Substitutions in a nanobody against a cyclase family protein

The target was a cyclase family protein from the Terrabacteria group, possibly a single domain of it.

Target sequence: MSVHDLVSLLSSARTFDLEHDRFTGAAIYPGHWPGFVYTLHRHHEVVEGQHRTSASGTIMMAEHSGTHIDALCHQAVDMEMFGGIRVTPSVQTPRGFTDLGVETIAPIMRRGVLLDVARAKGIDFLDSGYLVTADDLEAAVDAQGVVIEEGDCILVRTGWGQNFADAESYLQASGVSAGGAQWLADRRPFLCGADNVAFDFPDNVDIEIGLLPSHTILIVRNGIHIVENLNLEELAAASTSDFLFVCIPLKFHGVTGSPVRPVAITTH

Starting nanobody, numbered sequentially like the target: QVQLVESGGGLVQVGGSLRLSCVVSGSDVPLPDIGWYRQAPGKRREMVADIYLFGKTNYAGSVKGRFTISRDNAKKTSYLQMNNVKPEDTGVYYCRLEFGGPYWGQGTQVTVSS

Modelled complex:
Amino acid sequence: MSVHDLVSLLSSARTFDLEHDRFTGAAIYPGHWPGFVYTLHRHHEVVEGQHRTSASGTIMMAEHSGTHIDALCHQAVDMEMFGGIRVTPSVQTPRGFTDLGVETIAPIMRRGVLLDVARAKGIDFLDSGYLVTADDLEAAVDAQGVVIEEGDCILVRTGWGQNFADAESYLQASGVSAGGAQWLADRRPFLCGADNVAFDFPDNVDIEIGLLPSHTILIVRNGIHIVENLNLEELAAASTSDFLFVCIPLKFHGVTGSPVRPVAITTH
Amino acid sequence: QVQLVESGGGLVQVGGSLRLSCVVSGSDVPLPDIGWYRQAPGKRREMVADIYLFGKTNYAGSVKGRFTISRDNAKKTSYLQMNNVKPEDTGVYYCRLEFGGPYWGQGTQVTVSS
Repeated sequence: MSVHDLVSLLSSARTFDLEHDRFTGAAIYPGHWPGFVYTLHRHHEVVEGQHRTSASGTIMMAEHSGTHIDALCHQAVDMEMFGGIRVTPSVQTPRGFTDLGVETIAPIMRRGVLLDVARAKGIDFLDSGYLVTADDLEAAVDAQGVVIEEGDCILVRTGWGQNFADAESYLQASGVSAGGAQWLADRRPFLCGADNVAFDFPDNVDIEIGLLPSHTILIVRNGIHIVENLNLEELAAASTSDFLFVCIPLKFHGVTGSPVRPVAITTH
Repeated sequence: QVQLVESGGGLVQVGGSLRLSCVVSGSDVPLPDIGWYRQAPGKRREMVADIYLFGKTNYAGSVKGRFTISRDNAKKTSYLQMNNVKPEDTGVYYCRLEFGGPYWGQGTQVTVSS
């Protein structure tokens, strides 16, 4: 297959942008405040005798803000990261991690699967604080007739992405339960993603694991990346259950996560 | 700049009660996740109680049923109500804020005497 053949296939495809806009004041999990900040420093101005001008600014942001992917070094249990890697001063340095940083994630071009839990329940978005169960995920699989394969990227739609512009409301989004996270991990995906601020509901406390049990189950126990703050509304409206998922982290050396602009590409 | 100041520590008799306060100051701290930690002499700092973003709480097993964490967002203050105190509750009590990074207070001493 030539490069021309590949481009020809893509020219007939439909592409869905799965990133939300980044702006000051967008929803942010409190541990990552202030999230995204932009300052325009250089401005176009009228200067006599000068016709060409330029503008530029500075972005300062948390790596875990907006639509982003978590590196495996982001989470640890009892000072161990995925793969039994001990968190020591030589691994966790002031300048970043020497193991499992986001720069170790190759460009992702994999089969994606949408599990539309909100649609399966016949509602626009799940109730605030609702914990998505294994049964909910199975019901979405059954309703959509989709088959999950090992190495897939599984995207869970709660419907809360449509509320992203209302930061206070969006933080109250539903999330995936510990049981739901285990169900996902058992399918051995490459990553899981959701259209909420933390994949877990922020106050989700599991009796054995503690706070944010999906992060422990997926990242620490199973080496599965998480993508948060996905925009899944257009993809869901297209009634497509599987697609080519493209997600490319920035090569921030030793950093615990990266902003991403994921896309879903269909064969229509 | 974010600062945390604990108060309310002191001497308390076994079985008594004490209320600790943590005042958070600094601009733009609207929704604090706050925890209380303690450190006994010669021991590592340990978690005592947490209150999360939407008010759910979590307690160390050794204090569950005896201590209560609360938060007044208008006053930017967290409280730790300590009831039925025991000698093992003696230590320096710290509040911790998770907001853009961990912030710690200077601590307040609690001493339980018989």

All structures and binding effects described here were predicted by computation, not measured.

Binding to the target was examined for the L53M mutant, and the predicted result was a gain over the starting design. In the binder's CDR2, L53 had packed against target P30 and P202 and formed a backbone hydrogen bond to target D203. Methionine kept all of this and also reached target Y29, probably because its longer, unbranched side chain could bend to fit between the rings. The gain came even though binder D33 now lay near the like charge of target D203. This mutant became the working design.

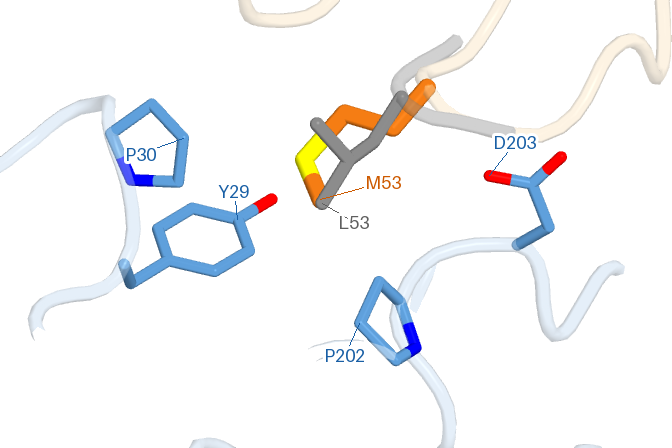
L53M with target Y29, P30, P202 and D203, showing the old side chain in gray, the new one in orange and target residues in blue. Dashes in these pictures mark polar contacts in a single prediction; the text goes by what most predictions agree on, which may be fewer bonds.

With F54G+F99Q, the target was expected to be held far more weakly. F54 in CDR2 had touched target L171 and Q172 in a helix and F201, P202 and D203 in a loop, while F99 in CDR3 had rested on target P30 and W33. No reliable bound structure emerged for the mutant. Removing two aromatic rings presumably cost much buried surface, although the two substitutions could not be judged separately.

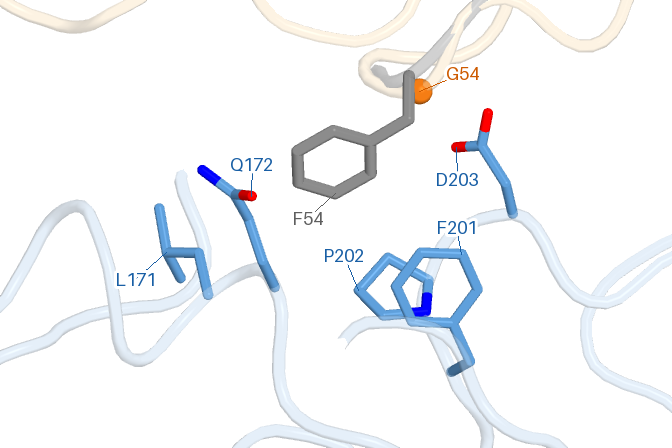
F54G laid onto the earlier design's pose, with target L171, Q172, F201, P202 and D203.

The P30I+F99W mutant's predicted affinity decreased sharply. The binder's own P30, in CDR1, had only grazed target P30 and E168, whereas F99 had packed on target P30 and W33. The mutant could not be placed on the target with confidence. Tryptophan may have been too bulky there, or losing the rigid proline may have altered the shape of CDR1.

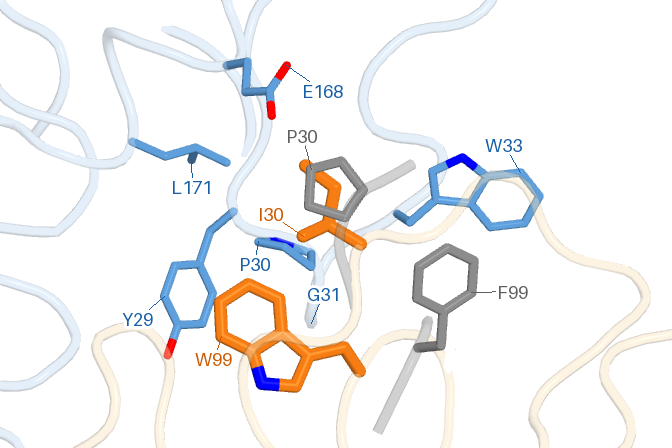
P30I+F99W laid onto the earlier design's pose, with target Y29, P30, G31, W33, E168 and L171.

D33N+P102I appeared to improve binding in the model. Asparagine is about the size of aspartate but neutral, and at binder position 33 in CDR1 it replaced the repulsion from target D203 with a hydrogen bond to target Y29. Position 102 in CDR3 made no lasting contact as either residue, so D33N was the likelier cause, though it was not tested alone. Elsewhere, binder E98 settled against target G31 and binder V29 left target W33. Both substitutions joined L53M in the working design.

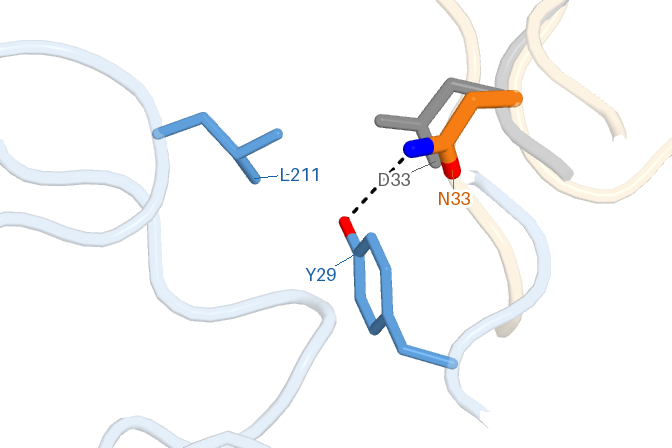
D33N with target Y29 and L211.

For F54I+F99Y, the computed result was a large loss relative to the working design, with no dependable binding arrangement. Isoleucine is hydrophobic, but it is short and branched, and might not have spanned the surface from target L171 to D203 as F54 had. Tyrosine preserved the ring that had lain on target P30 and W33, so suspicion fell mainly on position 54.

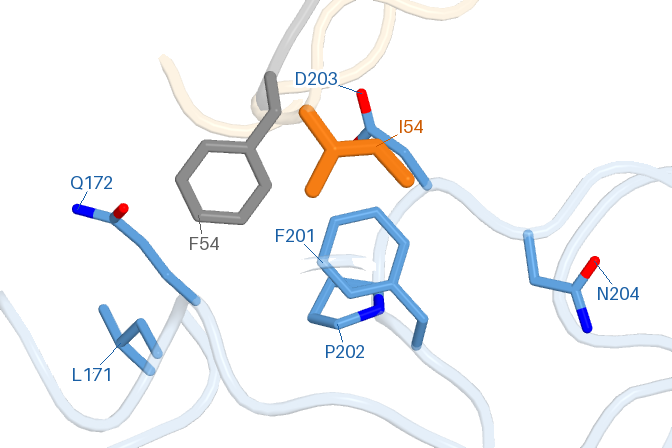
F54I laid onto the earlier design's pose, with target L171, Q172, F201, P202, D203 and N204.

Had G100M+G101L been adopted, the target would have been held more weakly, according to the prediction. In CDR3, G100 had made a backbone-to-backbone hydrogen bond with target P30, and G101 had brushed target G31. M100 gave up that bond and packed on target W33, while L101 found no stable partner. Binder V29 returned to target W33, but binder N33 lost its bond to target Y29 and binder E98 lost target G31. The flexible glycines may have let the loop lie close to the target in a way that larger residues could not.

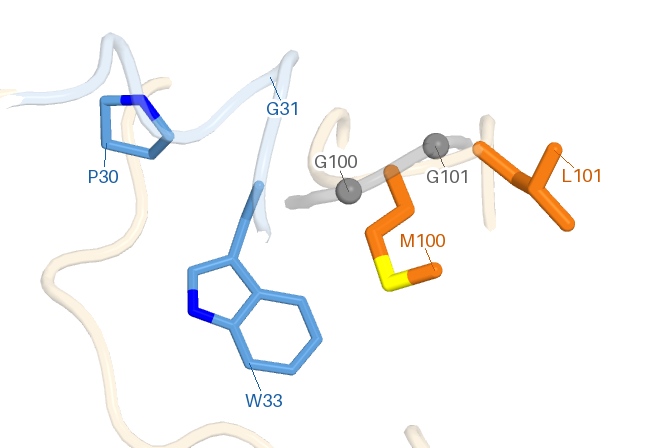
G100M+G101L with target P30, G31 and W33.

The modelled affinity of Y52F+F54Y fell steeply. This pair removed a hydroxyl from one CDR2 ring and added one to another. Y52 had packed on target V205 and L211, and F54 against the target's helix and neighboring loop. The mutant gave no trustworthy complex, so its contacts could not explain the loss. A hydroxyl at position 54 may have lacked room or a partner, but Y52F could also have been responsible.

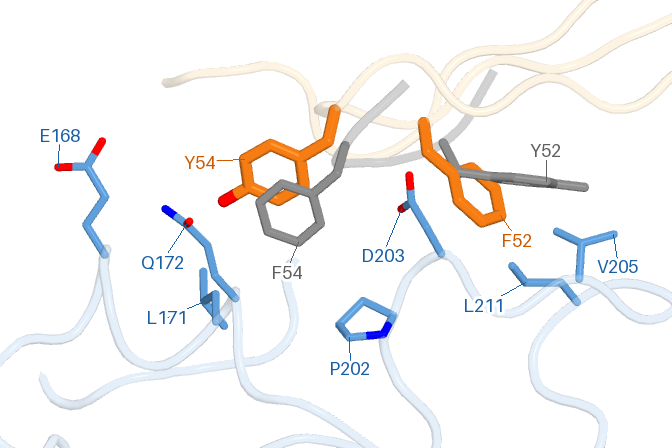
Y52F+F54Y laid onto the earlier design's pose, with target E168, L171, Q172, P202, D203, V205 and L211.

M53F appeared to impair predicted binding severely. In the working design, M53 lay among target Y29, P30, L171 and P202, with its backbone bonded to target D203. With phenylalanine, no convincing bound structure remained. As the only substitution, it pointed directly to position 53: a site that accepted leucine and preferred methionine apparently could not fit a broad, rigid ring.

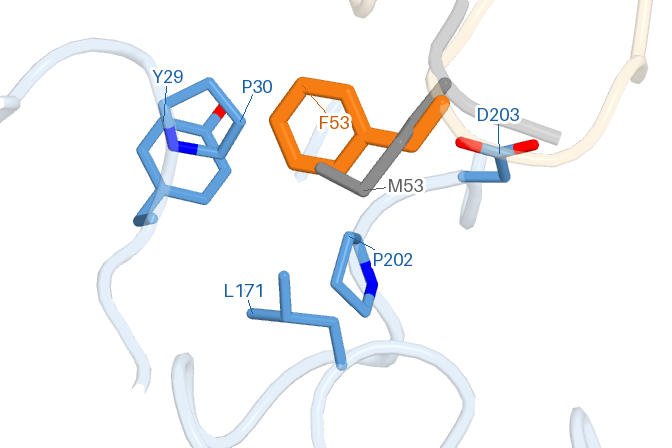
M53F with target Y29, P30, L171, P202 and D203.

When G55S+K56F was examined, the predicted result was a heavy loss against the working design. Both original CDR2 residues had made backbone hydrogen bonds to target D203, and K56 had also packed on target D203 and V205. The mutant's position on the target was uncertain. Glycine permits tight turns that other residues resist, and lysine's positive charge suits a nearby aspartate, so either substitution could have disturbed this part of the interface.

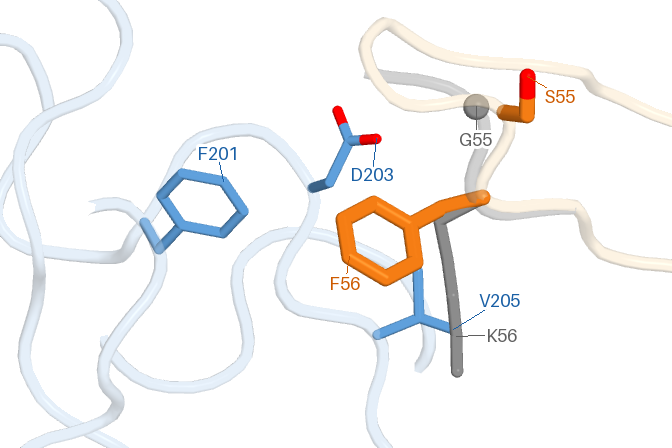
G55S+K56F laid onto the earlier design's pose, with target F201, D203 and V205.

With N58V+F99Y, the target was expected to be held more tightly. N58 in CDR2 had scarcely reached target V205, whereas valine packed against it, pairing two nonpolar side chains. Y99 kept the ring contacts with target P30 and W33 and added a hydrogen bond to that tryptophan. Either substitution could have contributed, and both entered the working design. That tyrosine was accepted here also strengthened the inference that F54I had caused the earlier loss with F54I+F99Y.

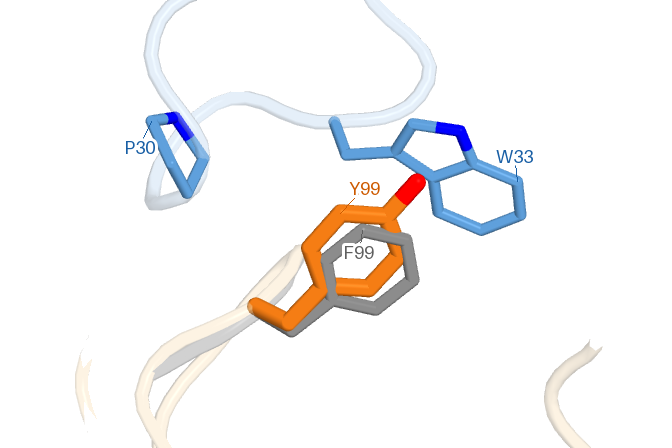
F99Y with target P30 and W33.

The N33M+G55R mutant's computed affinity dropped greatly. Binder M33 exchanged the hydrogen bond to target Y29 for packing on target Y29 and P30, and R55 retained the backbone bond to target D203. These contacts alone did not account for so large a loss. The missing polar bond may have mattered, as may strain in CDR2 once its glycine was replaced.

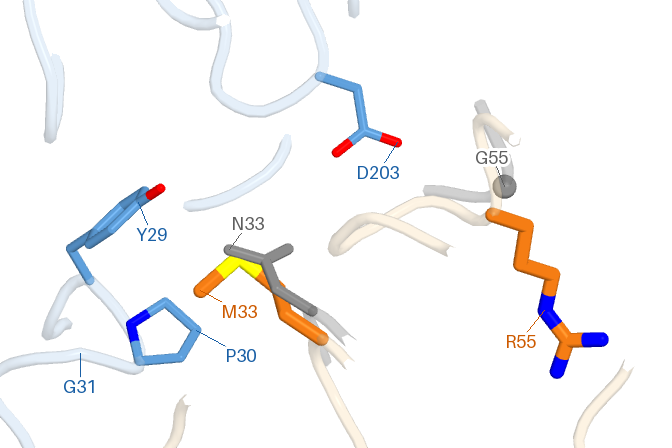
N33M+G55R with target Y29, P30, G31 and D203.

N33D+Y99M appeared to weaken binding in the model. Restoring aspartate at binder position 33 removed the bond to target Y29 and brought back the like charge near target D203. M99 still touched target W33, but lacked tyrosine's hydrogen bond and its packing on target P30. Binder E98 also lost target G31. The result was consistent with a preference for a neutral amide at 33 and a ring at 99, without separating the two.

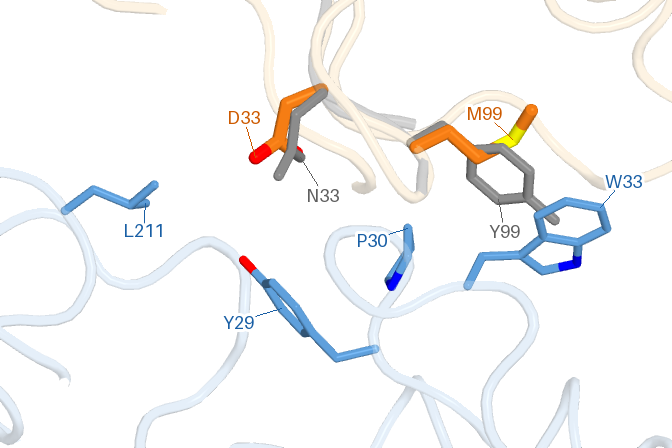
N33D+Y99M with target Y29, P30, W33 and L211.

For E98I+Y99N, the predicted outcome was a loss relative to the working design. In CDR3, I98 packed on target P30, whereas E98 had touched target G31. The small, polar N99 made only glancing contact with target P30 and W33 and lost the hydrogen bond. CDR1 contacts shifted too: binder D28 met target W33, binder V29 met target P30 and W33, and binder P32 left target P30. These scattered additions apparently did not make up for what had been removed.

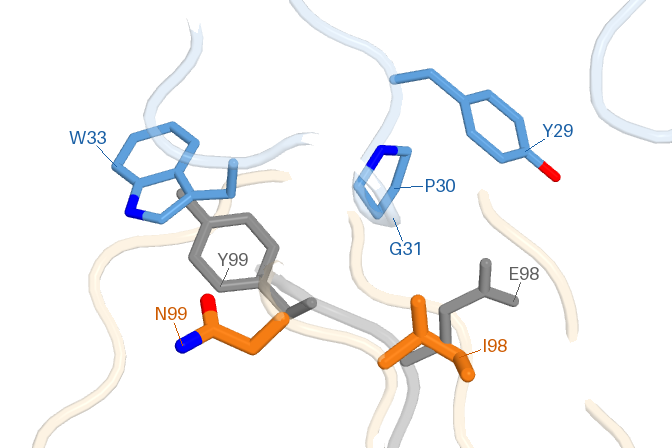
E98I+Y99N with target Y29, P30, G31 and W33.

Had F54L+V58Y been adopted, the modelled hold on the target would have been weaker. L54 kept target Q172, F201 and D203, including the backbone bond, but no longer reached target L171 or P202, although binder M53 picked up L171. Y58 packed on target V205 just as valine had. The smaller coverage at position 54 was the most visible explanation, with leucine seemingly only a partial replacement for the ring.

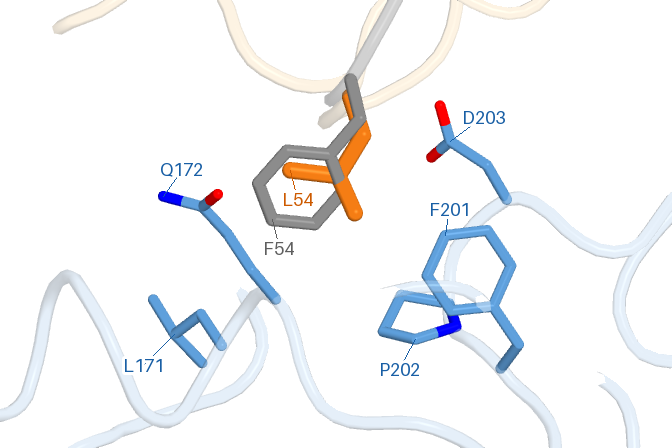
F54L with target L171, Q172, F201, P202 and D203.

The predicted affinity of N33Y+K56M decreased markedly. Binder Y33 still hydrogen-bonded to target Y29 and added packing on target Y29 and P30. M56 kept the backbone bond to target D203 and the packing on target D203 and V205. The contacts therefore offered no explanation. Crowding at position 33, or the loss of a positive charge beside target D203, remained possibilities.

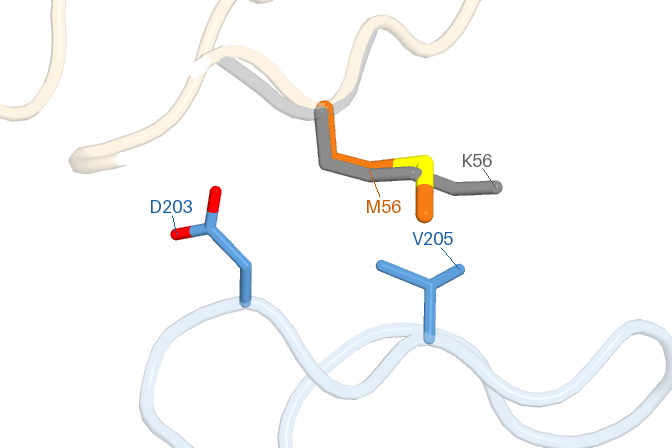
K56M with target D203 and V205.

M53W+Y99V appeared to impair binding greatly, and the prediction yielded no credible complex. M53 had fitted against target P30 and P202, and Y99 had covered target P30 and W33. Tryptophan probably overfilled a site that had already rejected phenylalanine, while valine could supply neither tyrosine's flat surface nor its hydrogen bond. The working design stayed unchanged.

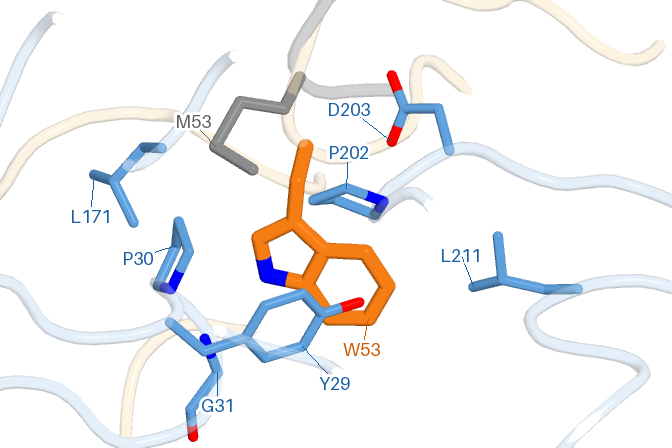
M53W with target Y29, P30, G31, L171, P202, D203 and L211.

The best design overall carried D33N+L53M+N58V+F99Y and retained P102I, which had no steady contact with the target. It was predicted to bind far better than the starting nanobody, with moderate confidence in the modelled interface.

Final sequence: QVQLVESGGGLVQVGGSLRLSCVVSGSDVPLPNIGWYRQAPGKRREMVADIYMFGKTVYAGSVKGRFTISRDNAKKTSYLQMNNVKPEDTGVYYCRLEYGGIYWGQGTQVTVSS

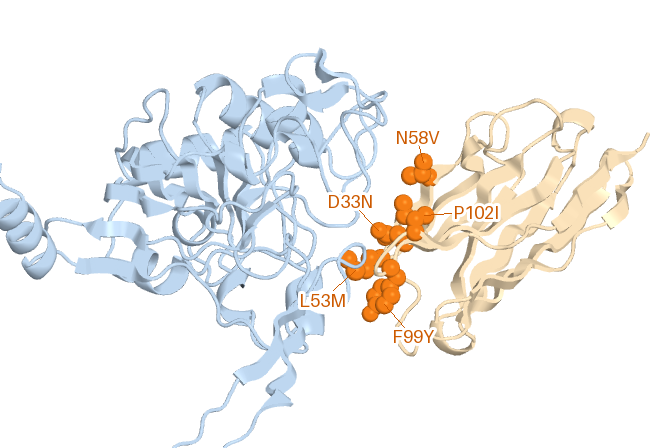
The whole final complex, with the target in pale blue, the binder in pale orange and side chains that differ from the start as orange spheres.

The predictions favored a binder whose CDR2 gripped target D203 through backbone hydrogen bonds from positions 53 to 56. Around that core they favored flexible methionine at 53 against target P30 and P202, phenylalanine at 54 spanning the target's helix and loop, glycine at 55 and lysine at 56. Binder Y52 and a nonpolar V58 covered target V205, with Y52 also reaching target L211. On the target loop running from Y29 to W33, the preferred partners were a small, neutral asparagine at binder position 33, tyrosine at 99, and glycine at 100, whose backbone bonded to target P30.

The predictions argued against aromatic rings at binder position 53, a negative charge or a bulky side chain at 33, loss of the ring at 99, and any of the replacements tried at 54, 55, 56, 100 or 101. Only the warning at position 53 rested on a lone substitution, and the others were inferred from pairs.